User: My target is a head-tail adaptor protein from Eubacteriales, possibly just one domain of it.

Target sequence: MWDEQIELIKTNQEGDDAGDCIQTEGQSRKVFIIKKEISQNEFYKAHSEGFKIALKFEMNAFEYENEMKVKYEGITYNVIRTFKNNELIEITVGSETHGTT

Starting binder: SLSDREIAKLSPVQRRFLRIILNFIRRNARRGNIANLEFALAFLRSLRREYRHEPDKVRAVDALIREAERILRRLRQ

Predicted structure:
Amino acid sequence: MWDEQIELIKTNQEGDDAGDCIQTEGQSRKVFIIKKEISQNEFYKAHSEGFKIALKFEMNAFEYENEMKVKYEGITYNVIRTFKNNELIEITVGSETHGTT
Amino acid sequence: SLSDREIAKLSPVQRRFLRIILNFIRRNARRGNIANLEFALAFLRSLRREYRHEPDKVRAVDALIREAERILRRLRQ
């Protein structure tokens, strides 16, 4: 069921009682994707940016609305990079954890 | 099936996308999951609008829509 889908998650900025800005998760929606293999170079680049796990997904470009978070297999990832190629878009995502607490 | 034949006419990348959706439809038909079938149908209708000027893509999407609609009619009886 989750193999060929991700959730694109919109984020909002909100003020707290102390006046600081915090980010919250907004609306999410499921889209169909193709999961692509990540190269050794892509992995090292993500790691140099502080991510322990990096994944790459391909989808129709019209489905992507500049969401900053993606949920896949129960784990929420940050969008690191996007690359649009004609009608498709590749999204590289990363997590600062290895999928454990 | 008509869905399989129409998908075969598309570029390799679009074949993979529509095959994924078709497999999702057929899997959820076997499971009787109406909500997932309604999600797939809504997604396909959005895709049809995007592909509206590309006849081969529209035919393939329409075949998938018809298959999902037949399944939903059966499950809702």

How does this 77-residue minibinder sit on the target?

Expert: Every structure and binding effect here is computed rather than measured. The binder docks mainly through its second and third helices. From helix 2, Ile21 and Phe24 lie against target Phe32, with Phe24 also reaching Gln5. Binder Arg16, Phe17 and Ile20 gather around target Ile34, and binder Val13 rests on Leu88.

From helix 3, Phe39 and Phe43 also meet target Phe32, while Leu47 and Glu50 touch target Phe62. Target Glu87 forms a salt bridge with binder Lys57 and lies near the like charge of binder Glu54.

User: Could Q14R give the binder a tighter hold on the target?

Expert: No, the predicted hold stays similar. Gln14, in helix 2, only grazes target Asn60, Glu87 and Leu88. Arginine adds a hydrogen bond to Asn60 and a salt bridge with Glu87, but these may do little more than repay the cost of taking charged groups out of water. The starting design remains the reference.

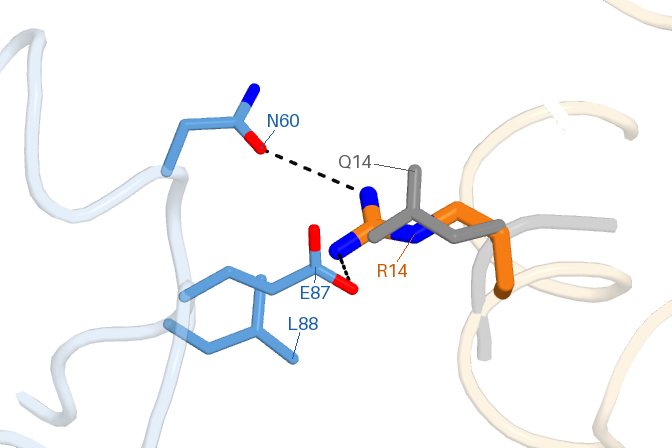
Q14R near target Asn60, Glu87 and Leu88, with the old side chain gray, the new one orange and target residues blue. Each close-up shows one of several predicted models, with close polar atoms joined by dashes; the discussion ignores those that don't recur across predictions.

User: Tell me what F17A does to affinity for the target.

Expert: It is predicted to lower it. Phe17 in helix 2 packs against target Ile34 and Met59, and with alanine the mutant has no reliable docked arrangement. A methyl group probably cannot fill the hydrophobic space the ring occupies. Phe17 stays.

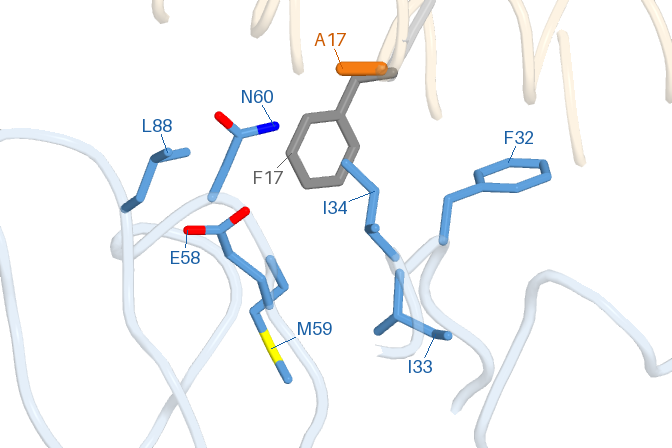
F17A, overlaid on the reference pose, near target Phe32, Ile34 and Met59.

User: What happens to affinity when F24L is introduced?

Expert: Predicted affinity falls. Phe24 lies against target Gln5 and Phe32, whereas the leucine mutant cannot be placed with confidence. Leucine is still hydrophobic, so this spot may need the reach or flat face of a ring. The mutation is dropped.

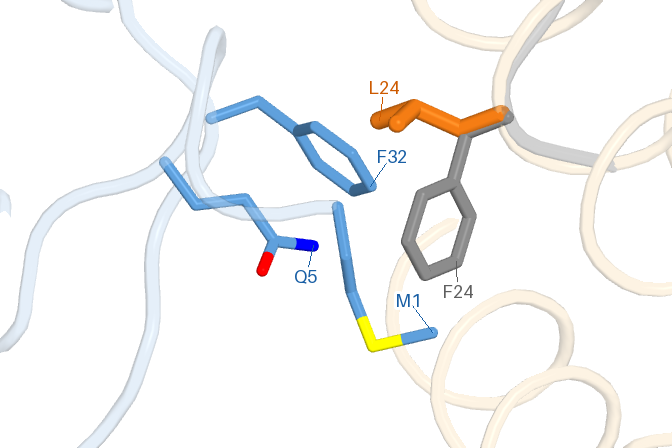
F24L, overlaid on the reference pose, near target Met1, Gln5 and Phe32.

User: I only have budget for mutants that improve binding. Does I20L/R66E qualify?

Expert: It doesn't; predicted binding is about flat. Leucine at 20 keeps isoleucine's contacts with target Glu4 and Ile34. Position 66, in helix 4, has no lasting contact with the target with either charge. Binder Arg16 picks up a salt bridge with target Glu58, to no evident benefit. Neither mutation is kept.

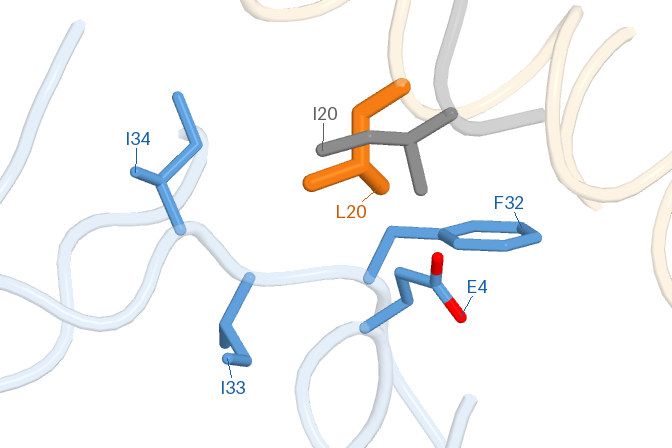
I20L in the double mutant, near target Glu4, Phe32 and Ile34.

User: What's I20L alone likely to do to binding?

Expert: Likely next to nothing, by the predictions. The leucine still touches target Glu4, and here meets Phe32 in place of Ile34. Either of these similarly sized hydrophobic side chains seems to serve, so the reference keeps Ile20.

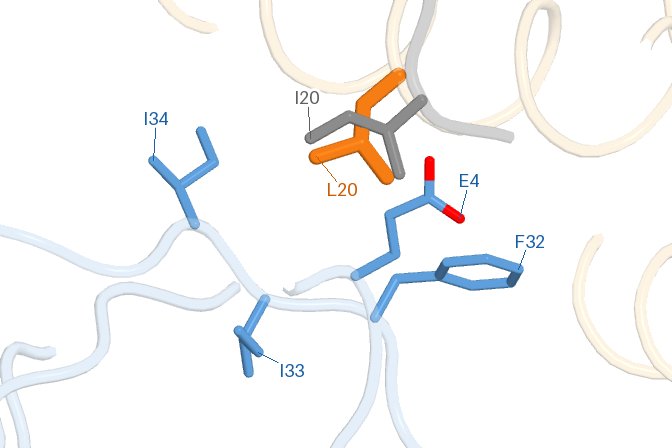
I20L alone, near target Glu4, Phe32 and Ile34.

User: Would F43W leave the binder binding any differently from the reference?

Expert: No, essentially no differently in the model. Phe43 in helix 3 sits against target Phe32 and Glu63. Tryptophan keeps both contacts and donates a hydrogen bond to Glu63. The larger ring is accommodated, though its bulk may offset what the bond offers. It is not carried forward.

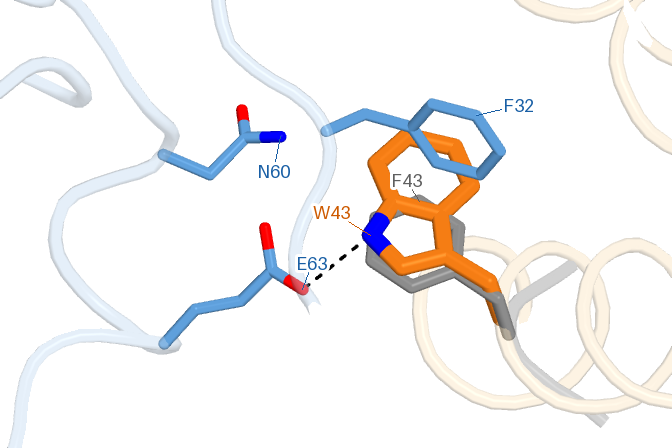
F43W near target Phe32, Asn60 and Glu63.

User: Could F43L tighten the hold?

Expert: No, a looser hold is predicted. With leucine replacing the ring that meets target Phe32 and Glu63, no trustworthy pose emerges. Since phenylalanine and tryptophan both serve, the position seems to need a broad aromatic surface. The reference is unchanged.

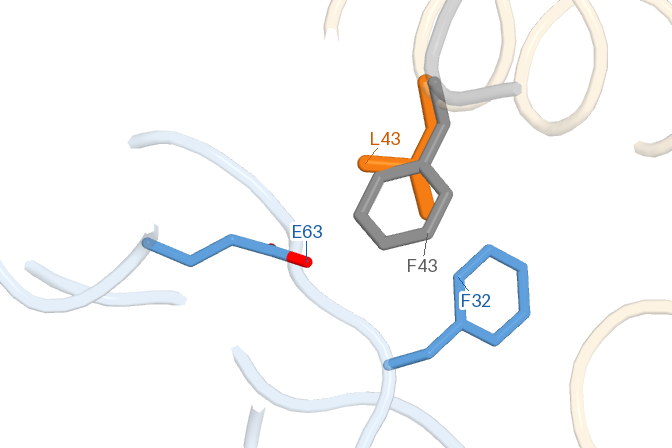
F43L near target Phe32 and Glu63.

User: What does Q14A do to affinity?

Expert: It leaves predicted affinity about unchanged. Alanine gives up glutamine's faint contacts with target Asn60, Glu87 and Leu88, which suggests they contribute little in this design. Gln14 stays.

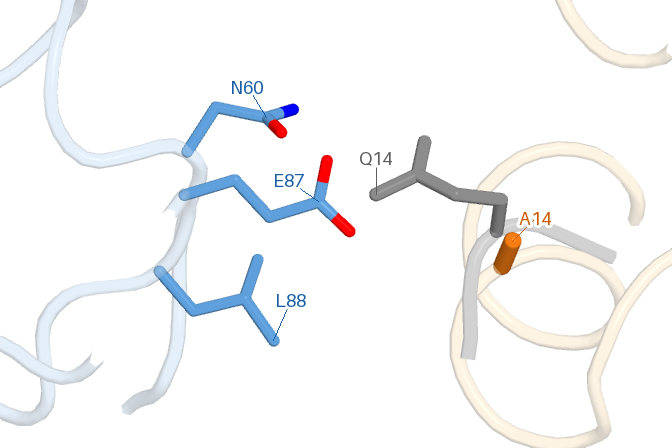
Q14A near target Asn60, Glu87 and Leu88.

User: What happens to affinity with F24Y?

Expert: Predicted affinity rises. Tyrosine preserves the ring's packing against target Gln5 and Phe32 and adds a hydrogen bond to Gln5. The site pairs a hydrophobic neighbour with a polar one, so a ring tipped with a hydroxyl plausibly suits both. This mutant becomes the reference.

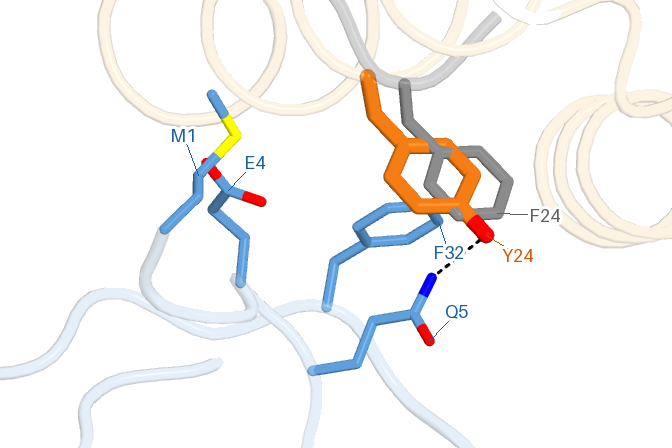
F24Y near target Glu4, Gln5 and Phe32.

User: On the same budget, does L47E qualify?

Expert: It doesn't; predicted binding goes down. Leu47 in helix 3 rests on target Phe62. Glutamate still touches that ring and gains a hydrogen bond to target Asn60. Meanwhile binder Phe17 shifts from target Phe32 to Ile33, and binder Tyr51 meets Phe62. The likely trouble is a charge placed against a hydrophobic face, at a cost the new bond cannot cover. Leu47 stays.

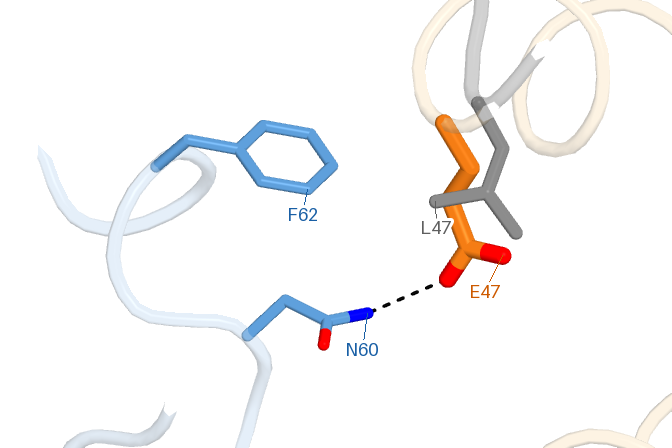
L47E near target Asn60 and Phe62.

User: What's F39I likely to do to binding?

Expert: The predictions say it likely diminishes it. Phe39 in helix 3 packs against target Lys30 and Phe32, and the isoleucine mutant has no dependable pose. A shorter, branched side chain probably cannot span both neighbours as the ring does. The mutation is dropped.

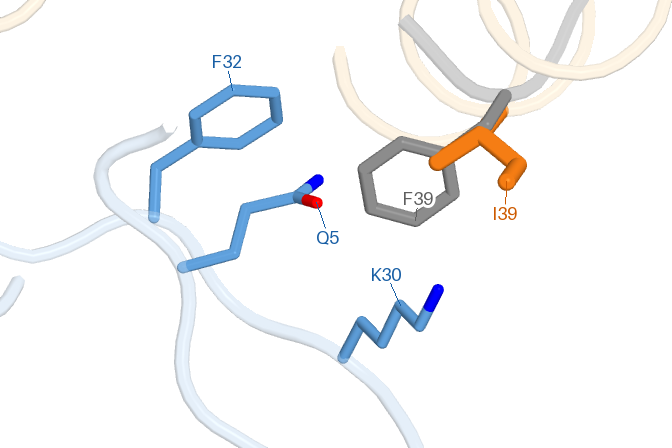
F39I near target Gln5, Lys30 and Phe32.

User: Would the F43Y mutant bind any differently from the reference?

Expert: Yes, it is predicted to bind far more strongly. In the current reference, Phe43 packs against target Val31, Phe32 and Glu63. Tyrosine keeps all three and adds hydrogen bonds to Glu63 and the backbone of Phe32. Elsewhere, binder Phe17 moves from target Phe32 to Ile33, and binder Tyr24 loses its bond to Gln5.

Tryptophan also bonds to Glu63 without a gain, albeit in the starting design, so the advantage probably lies in placing a polar group well while keeping the ring's original shape. The new reference is F24Y/F43Y.

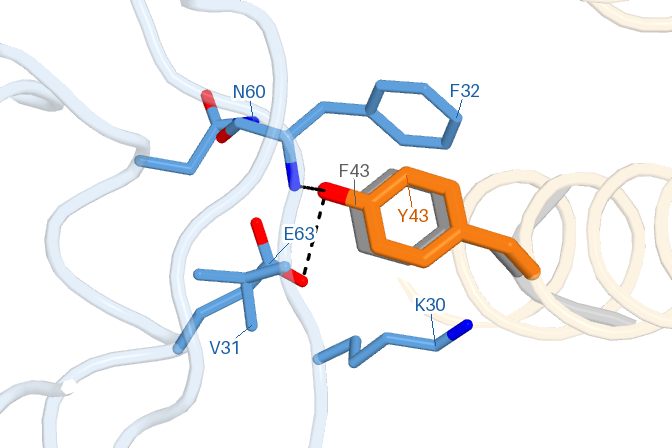
F43Y near target Val31, Phe32 and Glu63.

User: Could I21F give a tighter hold?

Expert: No, the predicted hold is much looser. Both isoleucine and phenylalanine at this helix 2 position touch target Phe32, so the contacts alone don't explain the drop. One possibility is that another ring crowds the binder side chains already gathered there. Ile21 stays.

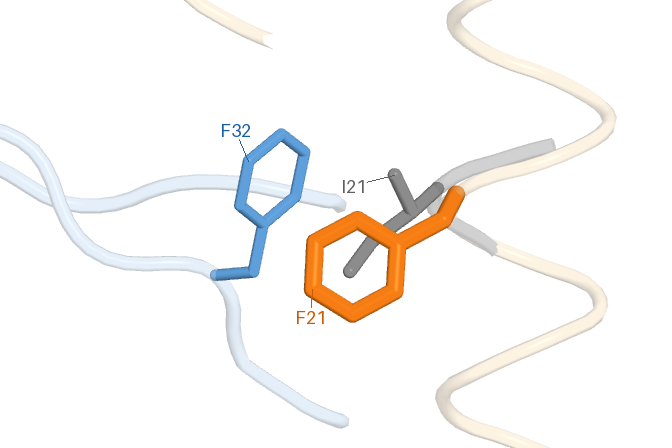
I21F beside target Phe32.

User: Tell me what R31E does to affinity.

Expert: It leaves it roughly unchanged in the model. Neither arginine nor glutamate at this helix 2 position makes a steady contact with the target, which is probably why reversing the charge matters so little. The reference keeps Arg31.

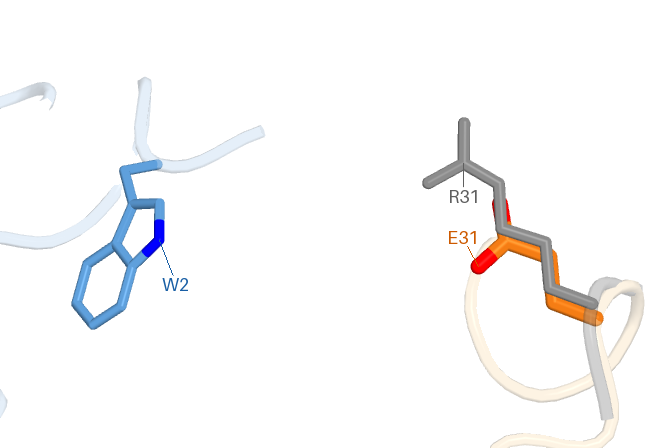
R31E with target Trp2.

User: What happens to affinity when Q14M/L47I is introduced?

Expert: Computed affinity rises. In the current reference, Gln14 hydrogen-bonds to target Asn60 and packs against Glu87, and methionine keeps only the packing. Isoleucine at 47 touches target Phe62 just as leucine does. Binder Phe17 returns to target Phe32, leaving Ile33 and Met59, and binder Tyr24 regains its bond to Gln5.

The interface may simply settle into a better fit, but neither mutation is tested alone, so the credit cannot be divided. Both join the reference.

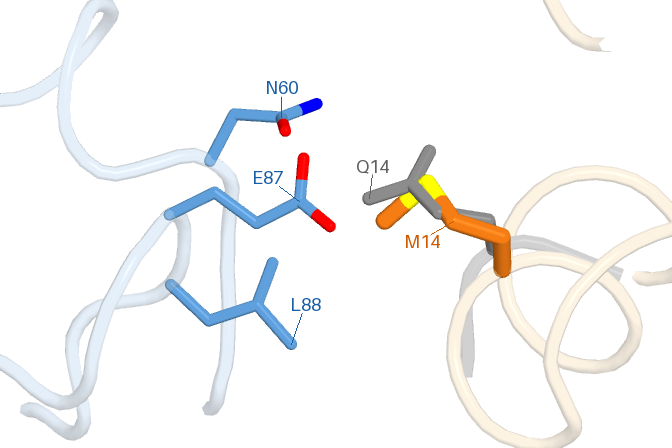
Q14M in the double mutant, near target Asn60, Glu87 and Leu88.

User: Does F39E/Y43F earn a place in my budget?

Expert: It doesn't; predicted binding goes down sharply. Glutamate at 39 forms a salt bridge with target Lys30 but gives up the ring's packing against Lys30 and Phe32. Phenylalanine at 43 loses the hydrogen bond to target Glu63 and the contact with Val31. Earlier mutants suggest both changes could hurt, though their shares here are unknown. Neither is kept.

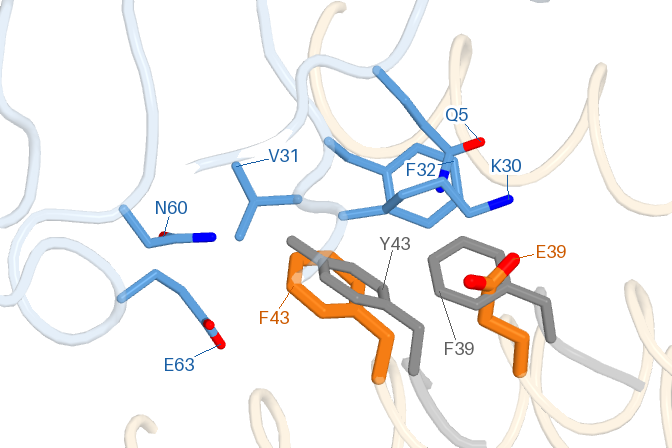
F39E/Y43F near target Lys30, Val31, Phe32 and Glu63.

User: What's I47V/E54Q likely to do to binding?

Expert: Likely diminish it greatly, according to the predictions. Valine still touches target Phe62, with one carbon fewer than isoleucine. Glutamine at loop position 54 removes the like charge near target Glu87 and only brushes that residue. Binder Tyr43 also gains a hydrogen bond to the backbone of target Phe32, which the current reference lacks.

These contacts don't account for so large a loss. Thinner packing at 47 or a disturbed loop could contribute, but the pair cannot be separated. The reference stands.

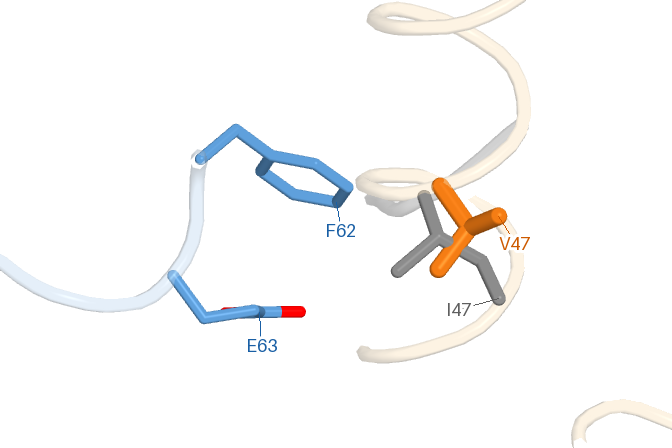
I47V in the double mutant, near target Phe62 and Glu63.

User: Would V13K make the binder behave any differently from the reference?

Expert: No, predicted binding is essentially the same. Val13 in helix 2 rests on target Leu88. Lysine keeps that contact, and packs against target Glu58 while forming a salt bridge with it, but also comes close to target Lys36. Attraction and repulsion may roughly cancel. Val13 stays.

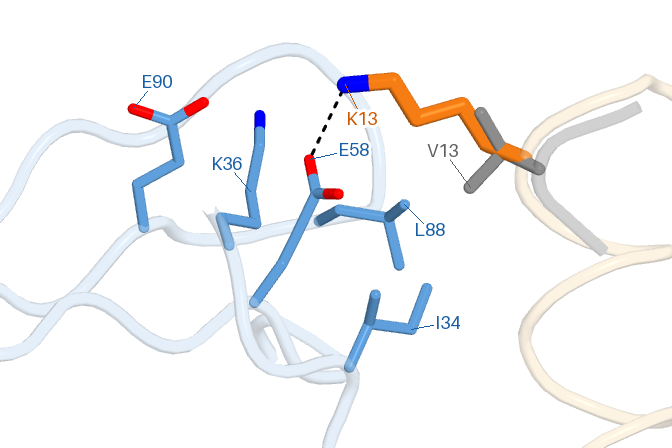
V13K near target Lys36, Glu58 and Leu88.

User: Which design comes out best, and what does this target want from a binder?

Expert: The best is Q14M/F24Y/F43Y/L47I, which has a confidently modelled interface and is predicted to bind far better than the starting design.

Final sequence: SLSDREIAKLSPVMRRFLRIILNYIRRNARRGNIANLEFALAYLRSIRREYRHEPDKVRAVDALIREAERILRRLRQ

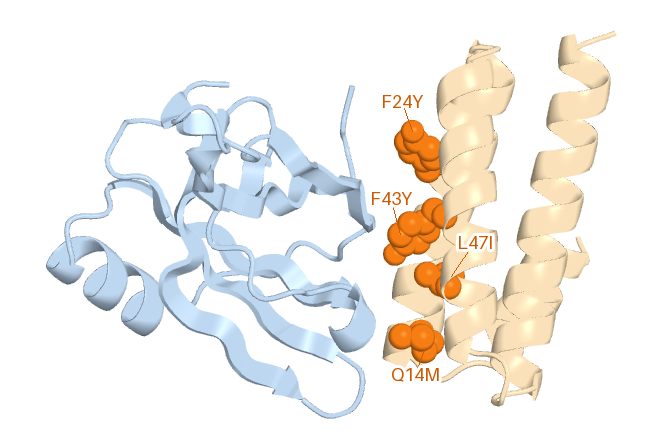
The whole final complex, with the target pale blue, the binder pale orange and side chains that differ from the start as orange spheres.

The predictions favor a largely aromatic cluster around target Phe32, built from binder Phe17, Ile21, Tyr24, Phe39 and Tyr43, with Phe17 and Ile20 also covering target Ile34. Tyrosine is preferred at 24 and especially at 43, where it keeps the ring's packing and can hydrogen-bond to target Gln5 and Glu63 respectively. Position 21 does much better with isoleucine than with phenylalanine, and position 20 accepts isoleucine or leucine.

Against target Phe62, the predictions favor a hydrophobic side chain of leucine or isoleucine size at 47, with Ile47 and Met14 supported only as a pair. They argue against trading the rings at 17, 24, 39 or 43 for smaller aliphatic side chains, against glutamate at 47, and against the combinations F39E/Y43F and I47V/E54Q. New salt bridges from 13 or 14 and charge reversals away from the interface bring no clear predicted gain, so close packing comes first, with polar groups added where they preserve it.